The target was a DUF2258 domain-containing protein from Thermoproteota.

Target sequence: MPTLNTGLIIAGAYADKARRVLMAQVKGQVDTQEAIRAVGELNKMLFEVLVNEIKADKGDVVRIVIDYDIKDGQIKWNFDTLRLEFFKRVPDEEVNKKVRDALARALGS

Starting minibinder sequence: GLENFTEEEIEAMIKLAEERLEKKDLSEEKRKFIEEFIRYLKTGEPPDEKLKEQFKANPDSAFYEALT

Here is the predicted structure of the unmutated complex.
């Protein structure tokens, strides 16, 4: 059973990345219109998950993994296999406060 | 923008959106959205201010909306 796996990507780019990975992976196995239809179906579900449920910020990081089949020239998603690895970005202000504090300590204040 | 899509992908998006328009069960609002999205795909010119945010910010989401 083939698997779509985006690798670690910027969450705001999920739809573009899912499209690019699928198109490359199924080239020559389905026509372009079927691949575009299928990725639209997946991206509908990913919007519900990432935007509505998780409420991801665009700068967060995600890995998206889902299995599928190709039957009669059509892509069939196995949504029961959909899984995400999700990483929340620490706000820059919080991180850089720690940077400033560390520098103040190291530089003799 | 549309620069992230190949010409073949844009053609497929247009064809799928046109097939969606053939359905008689569309609301006027949905039909208008799909027609504006097709025009954007064909010309590259952004629609009015109300739709501009949806189309420019996330073309993949606009395409998905057109197909539902």
């Amino acid at each position: 059973m083939p698997t779509l796996n985006t690798g670690l990507i910027i969450a705001g780019a999920y739809a573009d990345k899912a499209r690019r990975v699928l198109m490359a992976q199924v080239k020559g196995q389905v026509d372009t219109q079927e691949a575009i239809r299928a990725v639209g179906e997946l991206n509908k579900m990913l919007f519900e998950v990432l935007v509505n449920e998780i409420k991801a910020d665009k700068g967060d990081v995600v890995r998206i993994v889902i299995d599928y089949d190709i039957k009669d020239g059509q892509i069939k998603w196995n949504f029961d296999t959909l899984r995400l690895e999700f990483f929340k970005r620490v706000p820059d202000e919080e991180v850089n406060k720690k940077v400033r504090d560390a520098l103040a300590r190291a530089l003799g204040s | 923008g549309l620069e992230n899509f190949t010409e073949e992908e844009i053609e497929a998006m247009i064809k799928l959106a046109e097939e969606r328009l053939e359905k008689k069960d569309l609301s006027e609002e949905k039909r208008k959205f799909i027609e504006e999205f097709i025009r954007y795909l064909k010309t590259g010119e952004p629609p009015d201010e109300k739709l501009k945010e949806q189309f420019k910010a996330n073309p993949d989401s606009a395409f998905y909306e057109a197909l539902t």

All structures here were predicted, and every outcome comes from scoring those computed interfaces rather than from a measurement.

## Mutant 1: E19K

E19K, in the binder's first helix, scored level with the starting design. The glutamate had formed a hydrogen bond with target Q33, whereas the lysine only grazed that residue. This suggested that the bond contributed little, and the starting design remained the current lead.

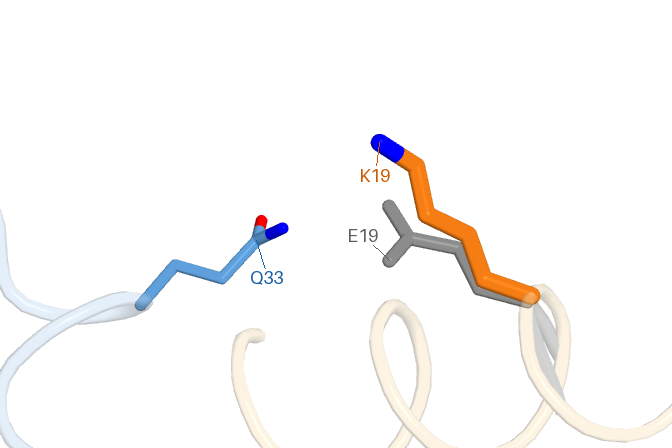
E19K beside target Q33, with the old side chain in gray, the new one in orange and the target in blue, as in all close-ups. Each close-up shows one of several predicted models, with close polar atoms joined by dashes; some don't hold up in repeat predictions, and the text doesn't count them.

## Mutant 2: Y64E

Y64E, in the binder's fourth helix, was predicted to be harmful and was dropped. The tyrosine had rested against target K44, but the glutamate lay against target N43 and formed no salt bridge with the lysine. Binder N4 gained packing and a hydrogen bond with target R20, and binder E9 reached target M23. These gains apparently could not replace a broad ring lying along the lysine's hydrocarbon stem.

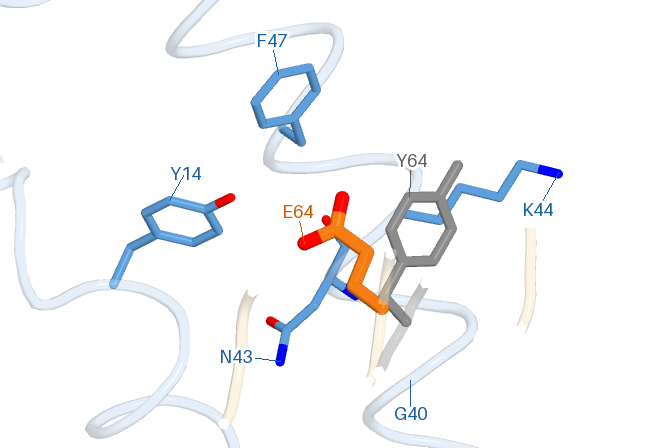
Y64E with target Y14, G40, N43, K44 and F47.

## Mutant 3: E9R and Y64M

The E9R and Y64M mutant scored far below the current lead, and no reliable binding pose emerged. Binder E9, in the first helix, had formed a salt bridge with target R19 and packed against it and target I36. Arginine there would put two positive charges together, while Y64M removed the ring from target K44. Either could have been responsible.

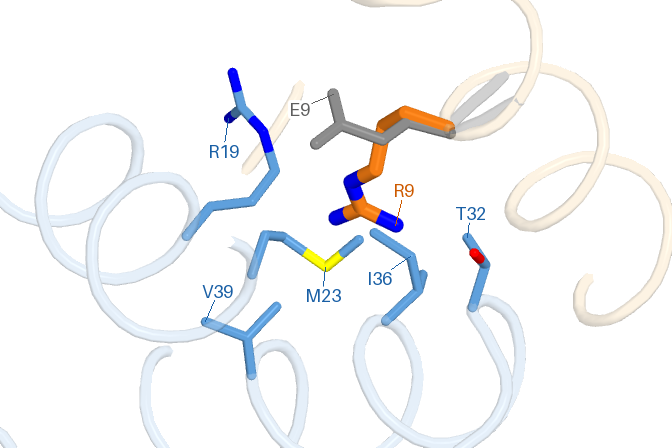
E9R overlaid on the earlier design's pose, with target R19, M23, T32, I36 and V39.

## Mutant 4: A12K and L16F

With A12K and L16F, the design was expected to be a much weaker binder and could not be docked with confidence. In the binder's first helix, A12 had nestled against target T32, Q33 and I36, and L16 against target Q33, I36 and R37. Both replacements were bulkier, so they may have crowded this closely fitting face.

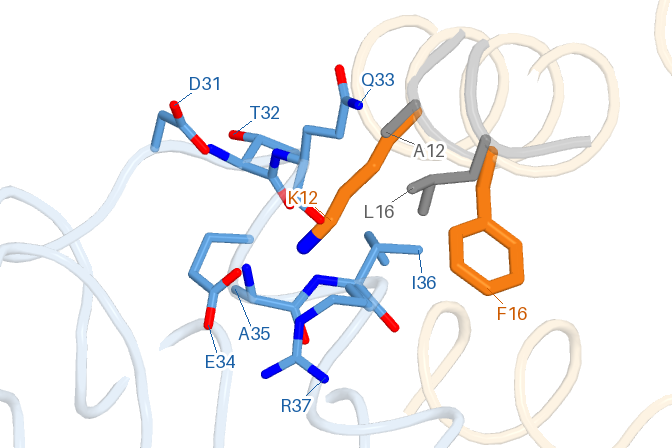
A12K and L16F overlaid on the earlier design's pose, with target D31, T32, Q33, E34, A35, I36 and R37.

## Mutant 5: F5N and L16W

Combining F5N with L16W was predicted to be very harmful, leaving the binder's placement uncertain. F5, in the binder's N-terminal loop, had leaned on target R19, and asparagine offered much less surface to the arginine. Tryptophan may also have been too large for the leucine's place among target Q33, I36 and R37. The two effects could not be separated.

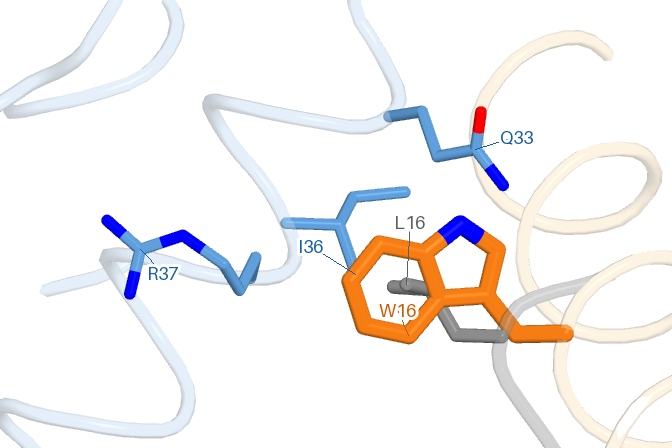
L16W with target Q33, I36 and R37.

## Mutant 6: D60W and Y64F

D60W and Y64F, both in the fourth helix, gave a mutant predicted to bind more weakly. Binder D60 had touched target A15 and formed a salt bridge with target R19, although it sat near the like-charged target D16. The tryptophan spread across target R19, I36, V39, G40 and N43. Binder F64 kept target K44 and added G40 and E41, while binder L16 lost target I36. Wider contact did not help, perhaps because the salt bridge was gone, and the pair was discarded.

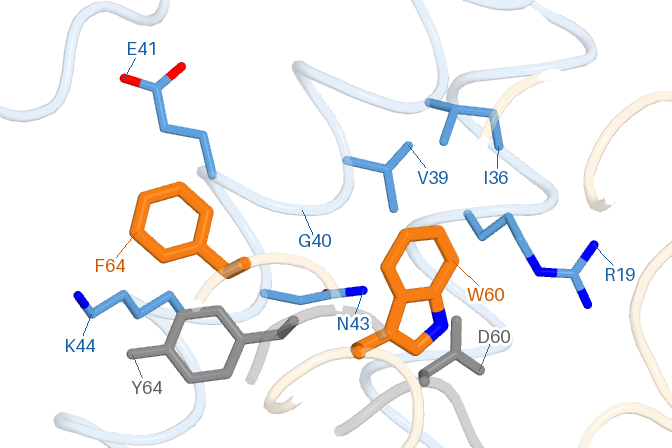
D60W and Y64F with target R19, I36, V39, G40, E41, N43 and K44.

## Mutant 7: F63L

F63L, in the fourth helix, scored above the starting design and became the current lead. Leucine lay against target I36, just as phenylalanine had, but other contacts shifted. Binder N4 gained packing and a hydrogen bond with target D16, and binder E9 reached target M23. Binder L16 lost target I36, binder E19 lost its hydrogen bond to target Q33, and binder D60 left target A15. The smaller hydrophobic side chain may have let the binder settle into a better position.

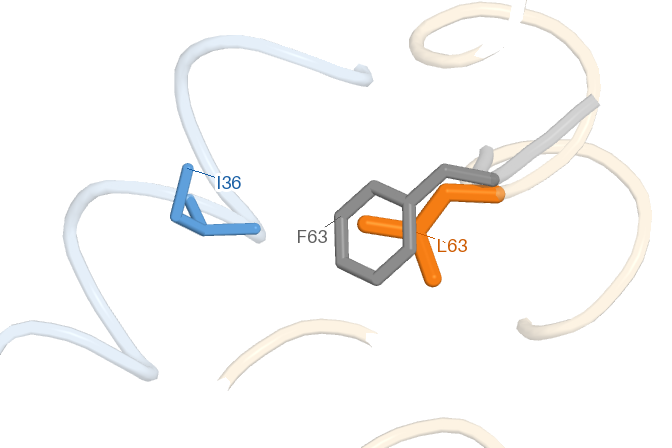
F63L and target I36, with the old binder overlaid on the new pose.

## Mutant 8: A12L

On its own, A12L was predicted to weaken binding greatly and was rejected. The leucine kept the alanine's contacts with target T32 and Q33 and added I36, and binder D60 picked up target V39. However, binder E8 lost its hydrogen bond and packing with target T32, and binder E9 lost target M23. The extra bulk probably wedged this part of the first helix away from the target.

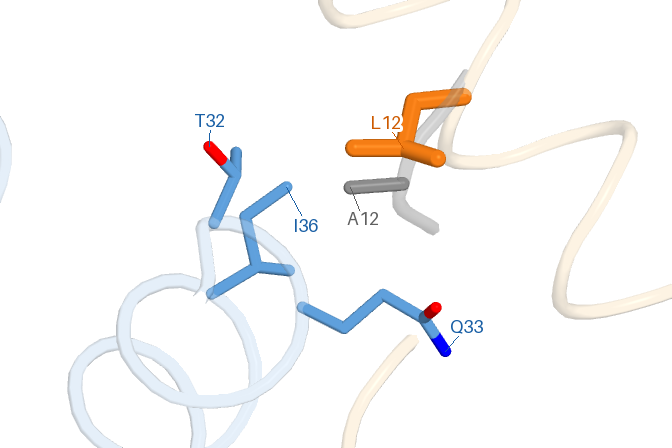
A12L with target T32, Q33 and I36.

## Mutant 9: E9Q and K15N

E9Q with K15N scored far below the current lead, with no dependable pose. Binder E9 had formed salt bridges with target R19 and R20 and rested on target M23 and I36. Glutamine kept its shape but lacked its charge. Further along the first helix, binder K15 had packed against and hydrogen-bonded to target Q33, which the shorter asparagine might not reach.

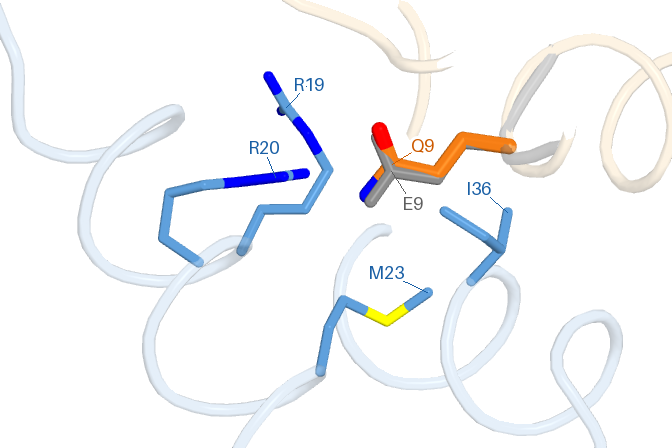
E9Q overlaid on the earlier design's pose, with target R19, R20, M23 and I36.

## Mutant 10: E9Q and Y64F

Paired with Y64F, E9Q was again expected to give a far weaker binder, and the complex was not confidently modelled. Binder Y64 had covered target G40, E41, K44 and M45, and phenylalanine removed only its hydroxyl. Losing the salt bridges from binder E9 to the target's arginines seemed the likelier cause, although E9Q was not tested alone.

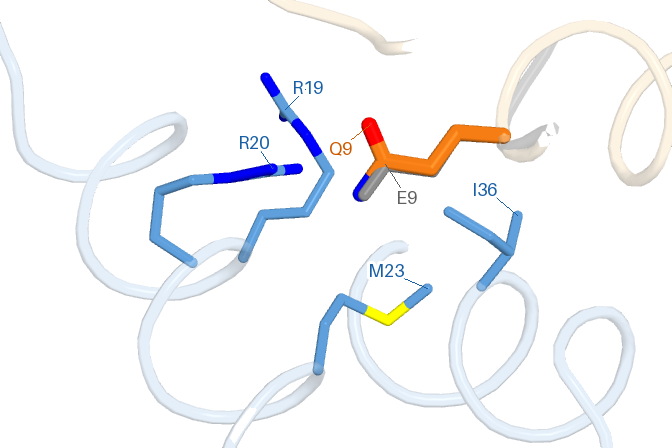
E9Q laid onto the earlier design's pose, alongside target R19, R20, M23 and I36.

## Mutant 11: E8L and L16F

The mutations E8L and L16F were together predicted to be very harmful, and no trustworthy pose was found. Binder E8, in the first helix, had touched and hydrogen-bonded to target T32, a bond that a leucine side chain cannot make. Binder L16 had fitted against target Q33 and R37, where a rigid ring may have been awkward.

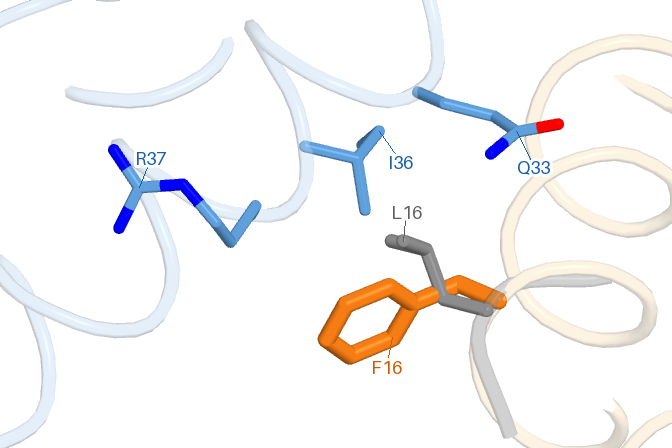
L16F overlaid on the earlier design's pose, with target Q33, I36 and R37.

## Mutant 12: A12L and E19T

A12L plus E19T scored far below the current lead and yielded no convincing arrangement of the two chains. Binder E19 had only brushed target Q33, so it had little contact to lose. A12L, facing target T32 and Q33, had already scored very poorly alone and was probably enough to explain the result.

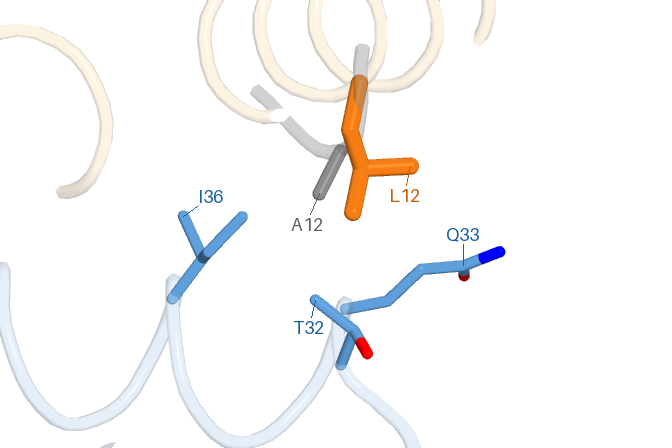
A12L beside target T32, Q33 and I36.

## Mutant 13: A12F and K15R

A mutant carrying A12F and K15R was predicted to bind much more weakly, with its pose unresolved. Arginine preserved the charge of binder K15, though not necessarily its hydrogen bond to target Q33. Phenylalanine put a whole ring where binder A12 had met target T32 and Q33 with a methyl group, making crowding a plausible cause.

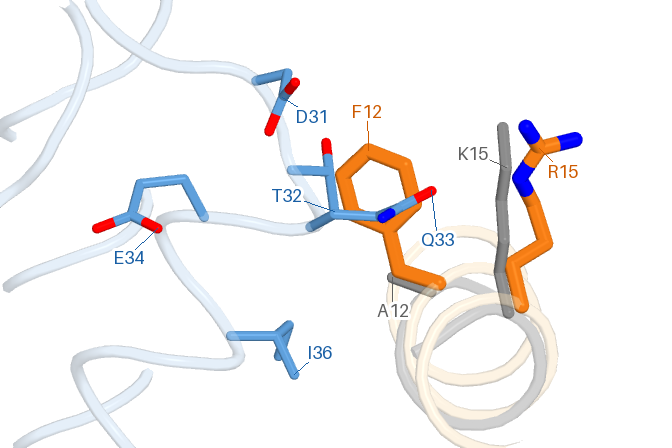
A12F and K15R overlaid on the earlier design's pose, with target D31, T32, Q33, E34 and I36.

## Mutant 14: E8Q and A12N

E8Q and A12N produced a design expected to be a far weaker binder, for which no reliable pose was obtained. Glutamine could in principle have kept the hydrogen bond from binder E8 to target T32. Asparagine, larger than alanine and less suited to a helix, was the stronger suspect in the tight space beside target T32 and Q33.

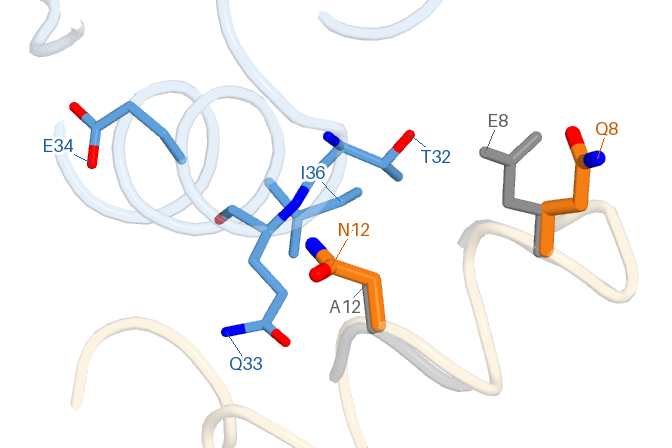
A12N and E8Q overlaid on the earlier design's pose, with target T32, Q33, E34 and I36.

## Mutant 15: E19K and P47D

E19K together with P47D was predicted to be helpful, and both were carried into the current lead. Binder E19 had grazed target Q33, but K19 made no persistent contact. Binder position 47, in a loop, had no lasting contact as either proline or aspartate, and binder Y64 lost target G40. The contacts did not explain the gain. E19K alone had been harmless, but that was before F63L, so neither mutation could be given the credit.

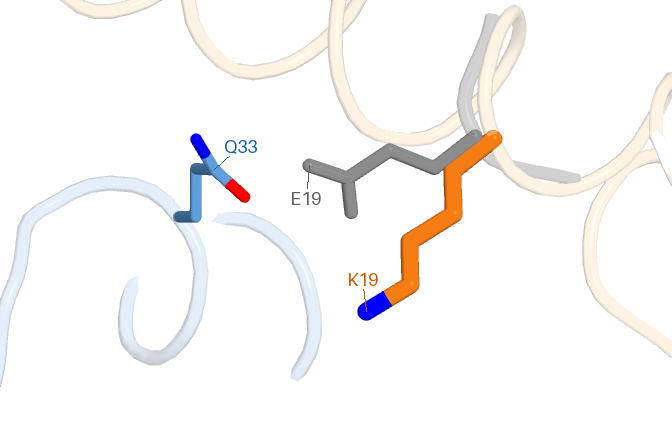
E19K with target Q33.

## Mutant 16: F5H and K15R

The combination of F5H and K15R scored far below the current lead and was not kept. Histidine retained the phenylalanine's packing on target R19 and added a hydrogen bond, while binder R15 lay against target Q33 as the lysine had. Binder A12 and L16 gained target I36, and binder D60 gained target V39, but binder M13 lost target I36 and binder Y64 lost target M45. The loss of these hydrophobic contacts may have mattered, though the size of the drop was hard to explain.

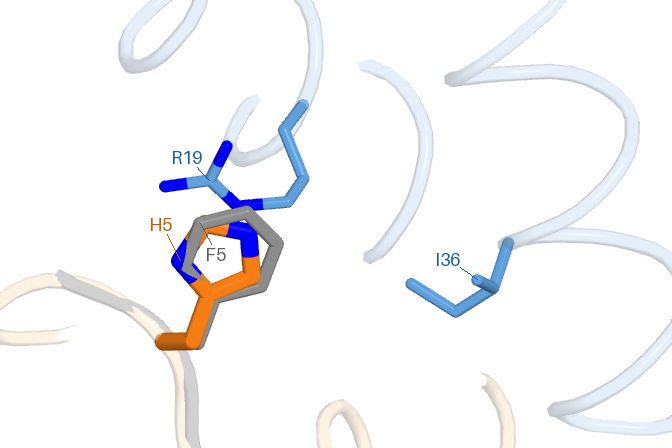
F5H with target R19 and I36.

## Mutant 17: M13L and E65Q

M13L with E65Q was predicted to be very harmful and was set aside. In the binder's first helix, leucine touched target I36 as methionine had. Position 65, in its fourth helix, made no stable contact before or after. Once more, binder A12 and L16 gained target I36 while binder Y64 lost target M45. This repeated pattern hinted at a less favorable seating of the binder, without identifying the mutation responsible.

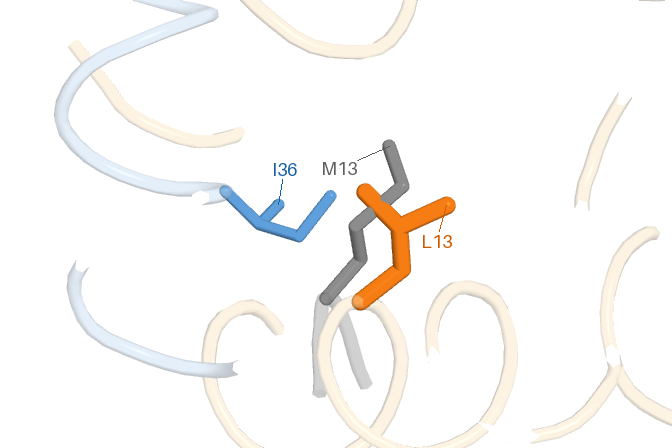
M13L with target I36.

## Mutant 18: A17L and S61A

With A17L and S61A, the design was predicted to bind more tightly and became the current lead. Binder position 17, in the first helix, had no consistent target contact in either form. In the fourth helix, binder S61 had rested on target K44, which alanine scarcely reached. Binder K19 gained a hydrogen bond to target Q33. Binder D60 gained packing on target G40 but lost a hydrogen bond to target N43, and binder L63 left target I36. Both new residues favor helices, so the benefit may have come indirectly, through the binder's own structure.

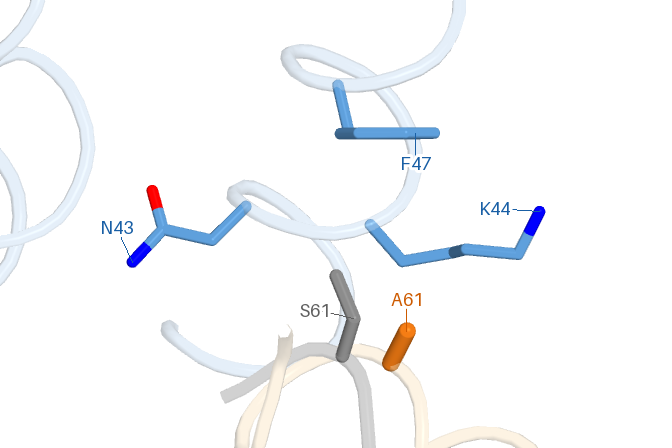
S61A with target N43, K44 and F47.

## Final design

The best design overall carried A17L, E19K, P47D, S61A and F63L. It scored far above the starting design, and its interface was predicted with confidence.

Final sequence: GLENFTEEEIEAMIKLLEKRLEKKDLSEEKRKFIEEFIRYLKTGEPDDEKLKEQFKANPDAALYEALT

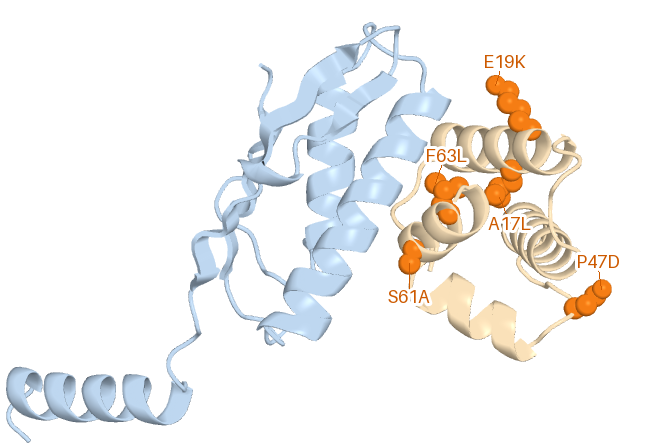
The whole final complex, with the target in pale blue, the binder in pale orange and the side chains that differ from the start as orange spheres.

## What the predictions favor

The predictions favored a binder whose first helix fitted closely against target T32, Q33, I36 and R37. The clearest preference was for a very small side chain at binder position 12, since every mutant that enlarged the alanine scored far lower. Around it, binder E8 hydrogen-bonded to target T32, the flexible M13 covered target I36, K15 and K19 met target Q33, and the aliphatic L16 lay against target Q33 and R37.

The target's arginines appeared to suit acidic partners, with binder E9 pairing with target R20 and binder D60 with target R19 in the final model. Aromatic rings supplied packing, binder F5 on target R19 and I36, and binder Y64 on target E41, K44 and M45. The polar binder N4 added a hydrogen bond to target D16.

The predictions argued against added bulk at binder position 12 and glutamate at 64, each tested alone. Evidence from paired mutations also argued against rings at 16 and against removing the charge at 9 or 60. Extra contacts at a mutated residue did not ensure a better score. The favored designs kept the main contact residues, used leucine rather than phenylalanine at binder position 63, and otherwise changed positions at the edge of the interface or outside it.